# Reading a nanobody interface on a DUF3237 protein, step by step

The surface this nanobody covered in the models was formed by a helix, the loop that follows it and neighboring strands, with hydrophobic side chains lying among charged ones. The target was a DUF3237 domain-containing protein from Pseudomonadota. All structures and binding outcomes here were computed, and none was measured.

Target sequence: MTCPDNARPTLIKRLDIEVDIAPALTLGEVAEGTRMNYPITGGRFTLFCPSTEQINGTVMPGGYDYFLEMADATGRLDAVYSLMTDAGELINIRNQGWLTLTAEGQLQVKAGIWPVARKDYLCRCSPVLQAARGRLNWLNTAVLIGEVDYPSDSKVMIRCYALA

Starting nanobody: QVQLQESGGGLEQAGDSLRLSCAASGLTVSNYDMGWFRQAPGKEREFVAYIFSDDGTTYYTNSVKGRFTISRDNAKNTVYLQMNSLKPEDTAVYYCAREDEDNKALFAGPSFYWGQGTQVTVSS

Numbering runs sequentially along each chain, without an antibody scheme. At the start, the nanobody's framework and CDR2 lay against the target helix, from Ala103 to Ala111, while CDR3 reached across to the strands. A script chose the substitutions, and each step was built on and compared with the baseline, the best design up to that point.

## 1. Tyr50 to Val and Leu106 to Pro

For the variant combining Tyr50 to Val with Leu106 to Pro, predicted affinity fell sharply. The binder's Tyr50, in CDR2, had rested on target Leu107. Its Leu106, in CDR3, had contacted target Glu69, Gln106, Val109 and Lys110, with a backbone hydrogen bond to Glu69.

The variant could not be placed reliably on the target. Valine has less reach than tyrosine, and proline restricts the backbone and lacks an amide hydrogen, so either could have been responsible. Neither was kept.

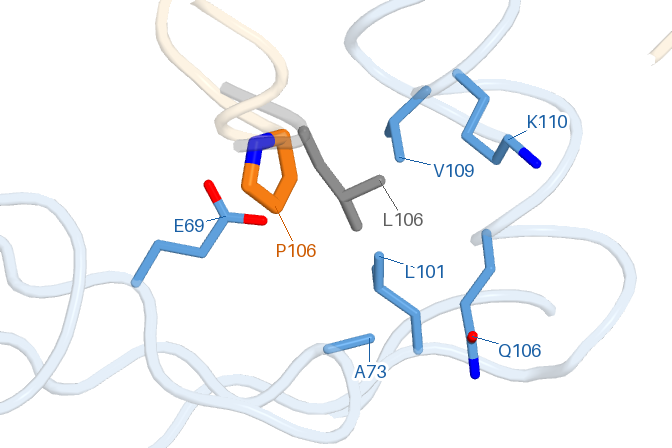
Leu106 to Pro near target Glu69, Gln106, Val109 and Lys110, with the old side chain gray, the new one orange and target residues blue. In every panel, a dashed line is a polar contact in that particular model; the text goes by what most predictions agree on, which may be fewer bonds.

## 2. Asp54 to Lys

The Asp54 to Lys mutant was expected to bind about as well as the baseline. Neither side chain at this CDR2 position made lasting contact with the target, which probably explains why reversing the charge mattered so little. Asp54 stayed.

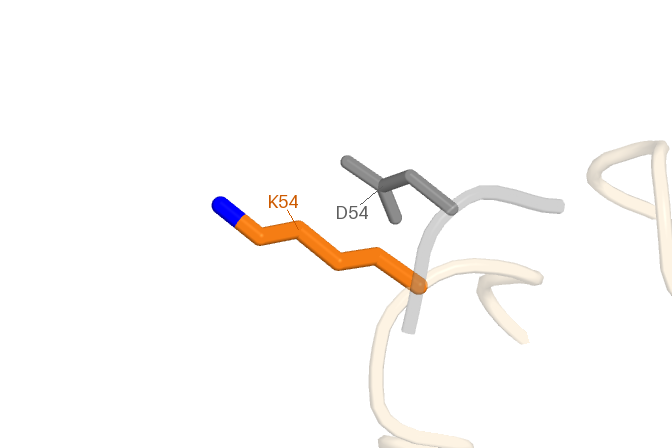
Asp54 to Lys, with no target residue close enough to draw.

## 3. Ala105 to Gly

Ala105 to Gly was modeled here, and it appeared to impair binding severely. This CDR3 alanine had sat against Thr34 on a target strand, and with glycine no dependable binding arrangement emerged. Removing the methyl group may have both cost that contact and loosened the loop. The substitution was dropped.

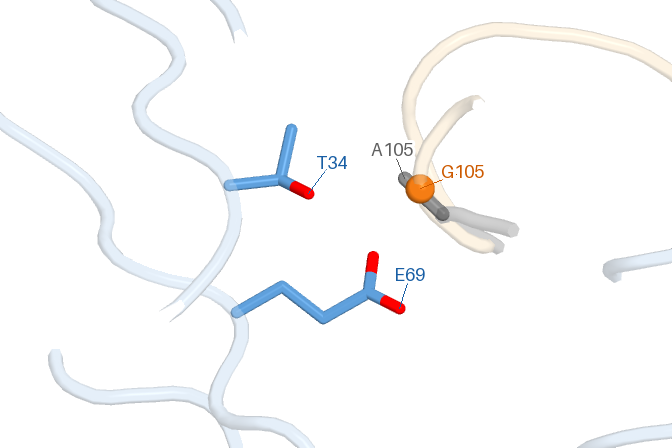
Ala105 to Gly beside target Thr34 and Glu69.

## 4. Asn103 to Ser

With Asn103 changed to Ser, predicted affinity improved. Neither residue at this CDR3 position held a steady contact with the target. Elsewhere, binder Phe37 gained contact with target Leu107, and binder Glu99 settled against its salt-bridge partner, target Lys110. The smaller side chain may have let the loop sit differently, though no direct contact explained the gain. Ser103 entered the baseline.

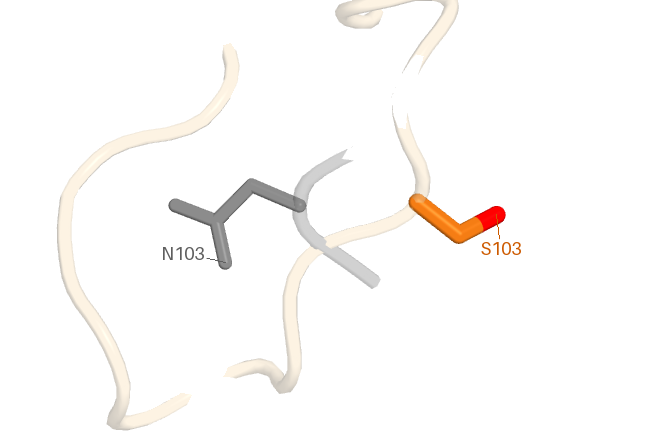
Asn103 to Ser, with no target residue near enough to show.

## 5. Ser111 to Arg

The Ser111 to Arg mutant was predicted to bind less avidly than the baseline. This CDR3 position formed a backbone-to-backbone hydrogen bond with target Lys110. Arginine preserved the bond but brought its positive charge close to the lysine's, so repulsion was a plausible cause. It was not retained.

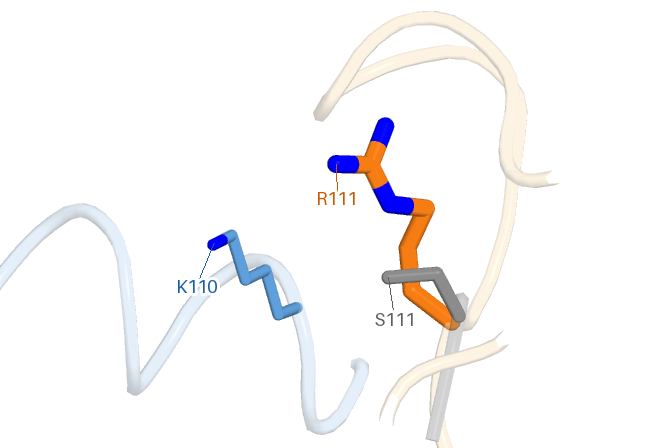
Ser111 to Arg next to target Lys110.

## 6. Ser111 to Gly

Modeling Ser111 to Gly suggested enhanced binding. The hydrogen bond to target Lys110 survived, as it needed no side chain. Binder Phe37 lost contact with target Leu107, and binder Pro110 with target Gly112, so added contacts did not account for the result. Glycine may have allowed a more comfortable backbone conformation beside the end of the helix. Gly111 joined Ser103 in the baseline.

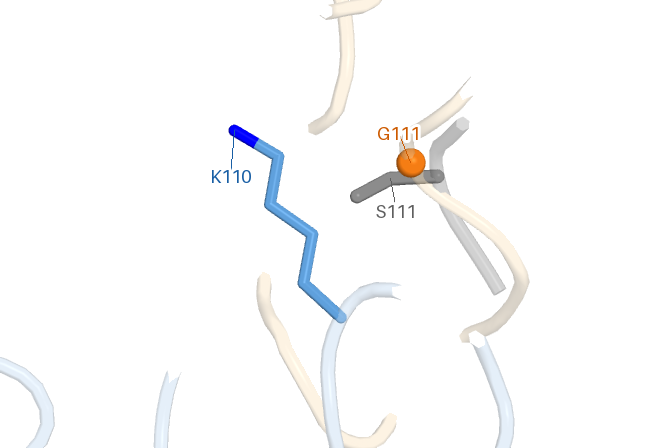
Ser111 to Gly next to target Lys110.

## 7. Leu106 to Asp

For the Leu106 to Asp variant, computed affinity dropped steeply. Leucine had fitted among target Glu69, Gln106, Val109 and Lys110, whereas the aspartate variant gave no trustworthy placement. Even charged residues such as glutamate and lysine have hydrocarbon stretches that a leucine can lie against. Aspartate probably gave up that packing and put a negative charge near Glu69. Leu106 remained.

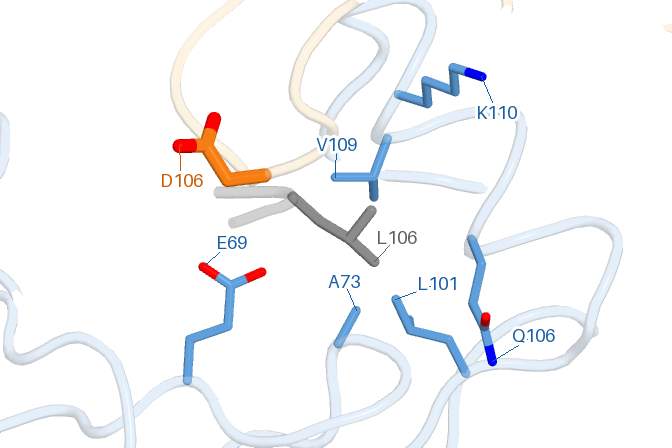
Leu106 to Asp among target Glu69, Gln106, Val109 and Lys110.

## 8. Phe52 to Tyr and Tyr59 to Leu

The mutant carrying Phe52 to Tyr and Tyr59 to Leu was expected to bind more avidly than the baseline. Both positions lie in CDR2. Phe52 had made no consistent contact, while Tyr52, longer by a hydroxyl group, grazed target Ala103 and Leu107. Tyr59 had leaned on target Ala103 and Glu104, and Leu59 kept only Ala103.

The pair may have fitted the start of the helix better, but neither could be credited separately. Both were carried forward.

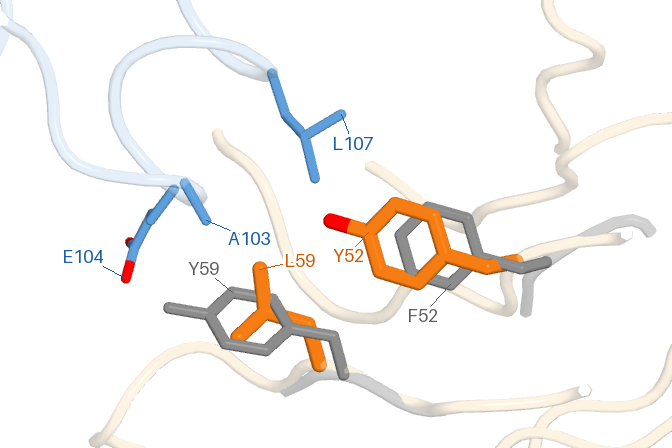
Tyr59 to Leu and Phe52 to Tyr near target Ala103, Glu104 and Leu107.

## 9. Ala108 to Gly and Gly111 to Lys

Modeled together, Ala108 to Gly and Gly111 to Lys appeared to weaken binding greatly. In CDR3, Ala108 had brushed target Thr34 and Met36, and glycine lost that touch. Lys111 kept the backbone bond to target Lys110 and also lay against that residue. Binder Leu106 gained target Ala73, while binder Ala105 lost a contact it had by then with target Glu69.

A looser loop, an extra positive charge or both could have been the cause. The pair was discarded.

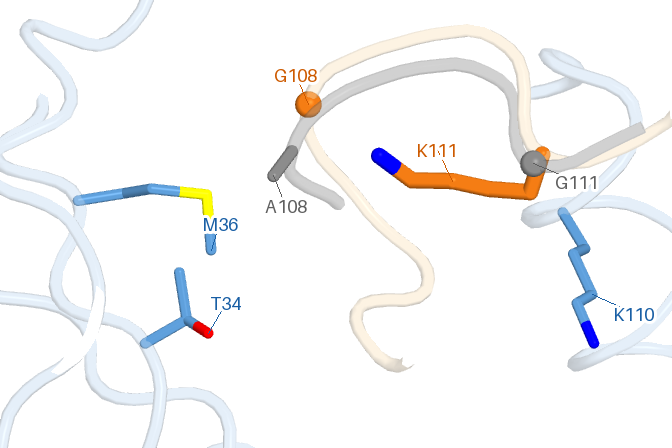
Gly111 to Lys and Ala108 to Gly with target Thr34, Met36 and Lys110.

## 10. Tyr50 to Glu

For the Tyr50 to Glu variant, predicted affinity declined heavily. The tyrosine ring had covered target Leu107, and with glutamate the complex could not be modeled with confidence. A carboxylate is a poor partner for leucine, so the loss of hydrophobic cover was a likely reason. Tyr50 was kept.

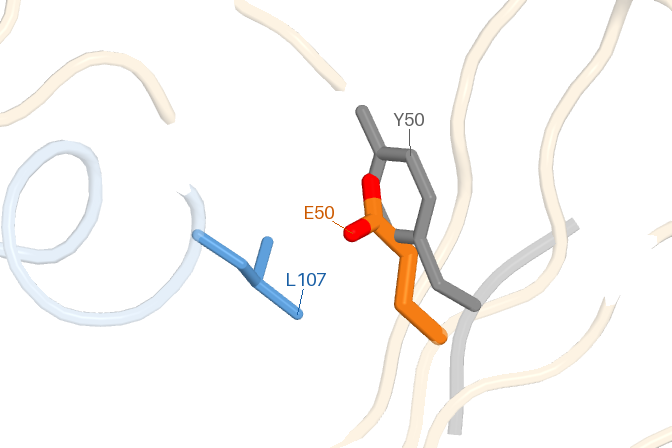
Tyr50 to Glu facing target Leu107.

## 11. Phe107 to Gln

The Phe107 to Gln mutant was predicted to bind far less avidly than the baseline. This CDR3 phenylalanine had nestled among the target's Met36, Phe67, Leu99, Leu101, Val109 and Trp114. Glutamine preserved the backbone hydrogen bond to target Glu69 but, of that cluster, reached only Met36. Binder Leu106 again gained target Ala73, and binder Ala105 lost Glu69.

The polar side chain apparently left a hydrophobic pocket largely unfilled. Phe107 stayed.

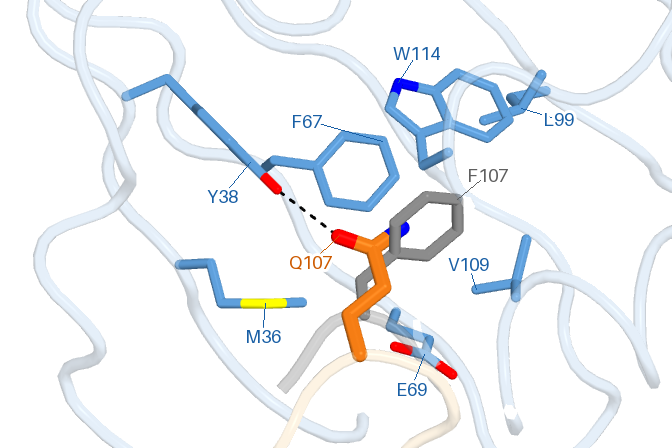
Phe107 to Gln among target Met36, Phe67, Leu99, Val109 and Trp114.

## 12. Leu59 to Tyr and Gly111 to Ser

The model here combined Leu59 to Tyr with Gly111 to Ser, and binding appeared to suffer. Both restored starting residues, and each kept its contact: position 59 with target Ala103, and position 111 with the backbone of target Lys110. Binder Glu99 and Pro110 gained packing on target Lys110 and Gly112, respectively, while binder Ala105 lost target Glu69.

The result agreed with the preference for glycine in step 6, but left the share of position 59 unresolved. The baseline stood.

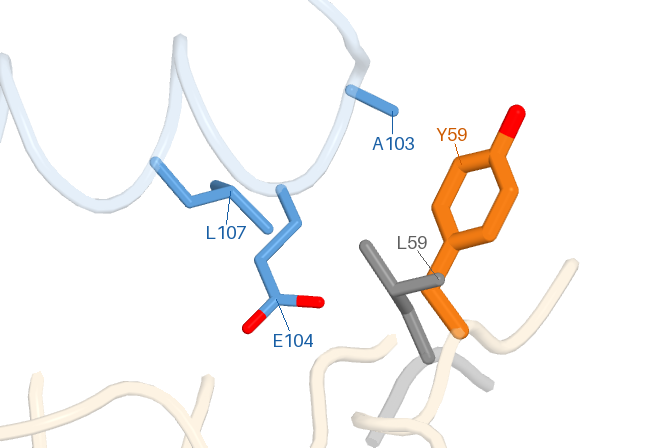
Leu59 to Tyr near target Ala103, Glu104 and Leu107.

## 13. Gly111 to Arg

With Gly111 changed to Arg, computed affinity declined. Arginine kept the backbone bond and pressed against target Lys110, again bringing like charges together. Binder Glu99, Pro110 and Phe112 gained packing on target Lys110, Gly112 and Leu107, respectively, while binder Ala105 lost target Glu69. The extra packing seemingly did not make up for the repulsion or the loss of glycine's flexibility. Gly111 remained.

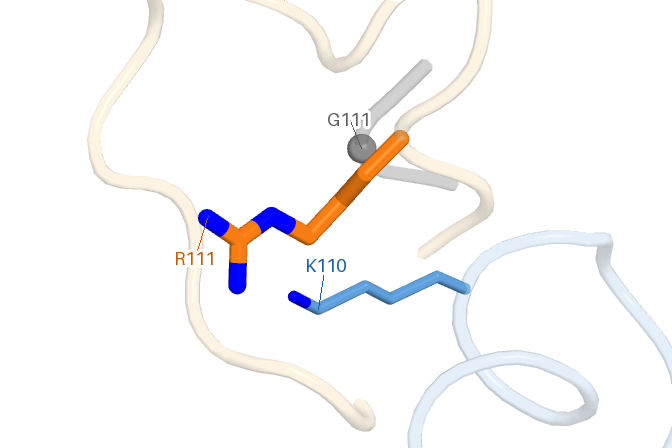
Gly111 to Arg against target Lys110.

## 14. Lys104 to Arg

The Lys104 to Arg mutant was expected to bind much as the baseline did. This CDR3 lysine had lain against target Glu29, while arginine touched Glu29 and Glu69 only lightly. Both offered a positive charge to an acidic area, which may explain the similar result. Lys104 was retained.

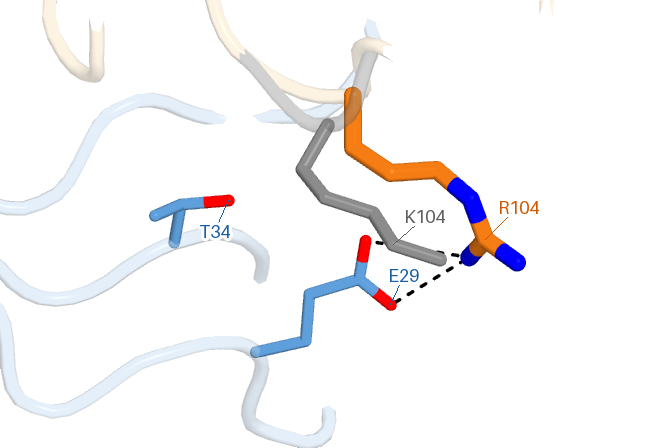
Lys104 to Arg near target Glu29 and Thr34.

## 15. Gly111 to Lys

Gly111 to Lys, modeled alone, appeared to impair binding. Lysine kept the backbone bond to target Lys110 and rested against it, while binder Glu99 and Pro110 gained packing on target Lys110 and Gly112. As with arginine, bulk or positive charge probably suited this spot poorly. The decline was smaller than in step 9, suggesting that Ala108 to Gly had added to the loss there. The substitution was not kept.

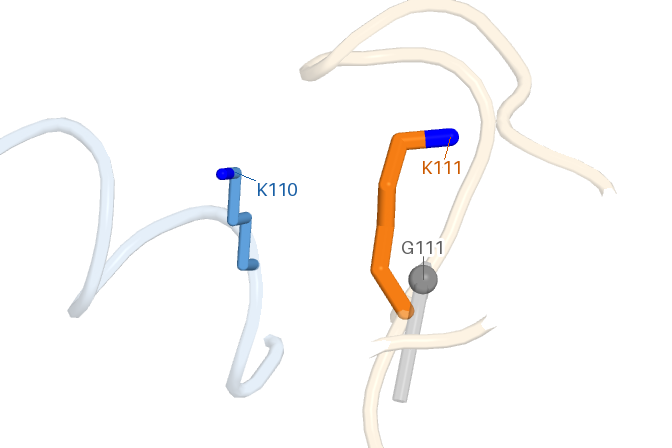
Gly111 to Lys against target Lys110.

## What the predictions favor on this target

The best design came from step 8 and carried Phe52 to Tyr, Tyr59 to Leu, Asn103 to Ser and Ser111 to Gly. It was predicted to bind far better than the starting nanobody, with a confidently modeled interface.

Final nanobody: QVQLQESGGGLEQAGDSLRLSCAASGLTVSNYDMGWFRQAPGKEREFVAYIYSDDGTTLYTNSVKGRFTISRDNAKNTVYLQMNSLKPEDTAVYYCAREDEDSKALFAGPGFYWGQGTQVTVSS

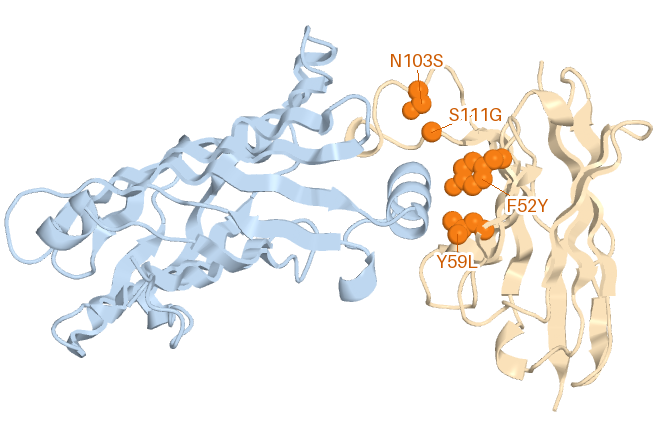
The whole final complex, with the target pale blue, the binder pale orange and side chains that differ from the start as orange spheres.

The predictions favored a hydrophobic center on the binder: Phe107 in the pocket between the target's strands and helix, Leu106 beside it, and Tyr50 over target Leu107. Around it, binder Phe37, Phe47, Phe112 and Trp114 covered the helix, Thr61 hydrogen-bonded to target Glu104, and Glu99 paired with target Lys110, although these positions were never varied.

At the binder's edges, the models preferred glycine at 111, serine at 103, and Tyr52 together with Leu59. They tolerated aspartate or lysine at 54 and either lysine or arginine at 104. They argued against polar or charged replacements at 50, 106 and 107, glycine at 105 and probably 108, and a long, positive side chain at 111 beside the target's Lys110.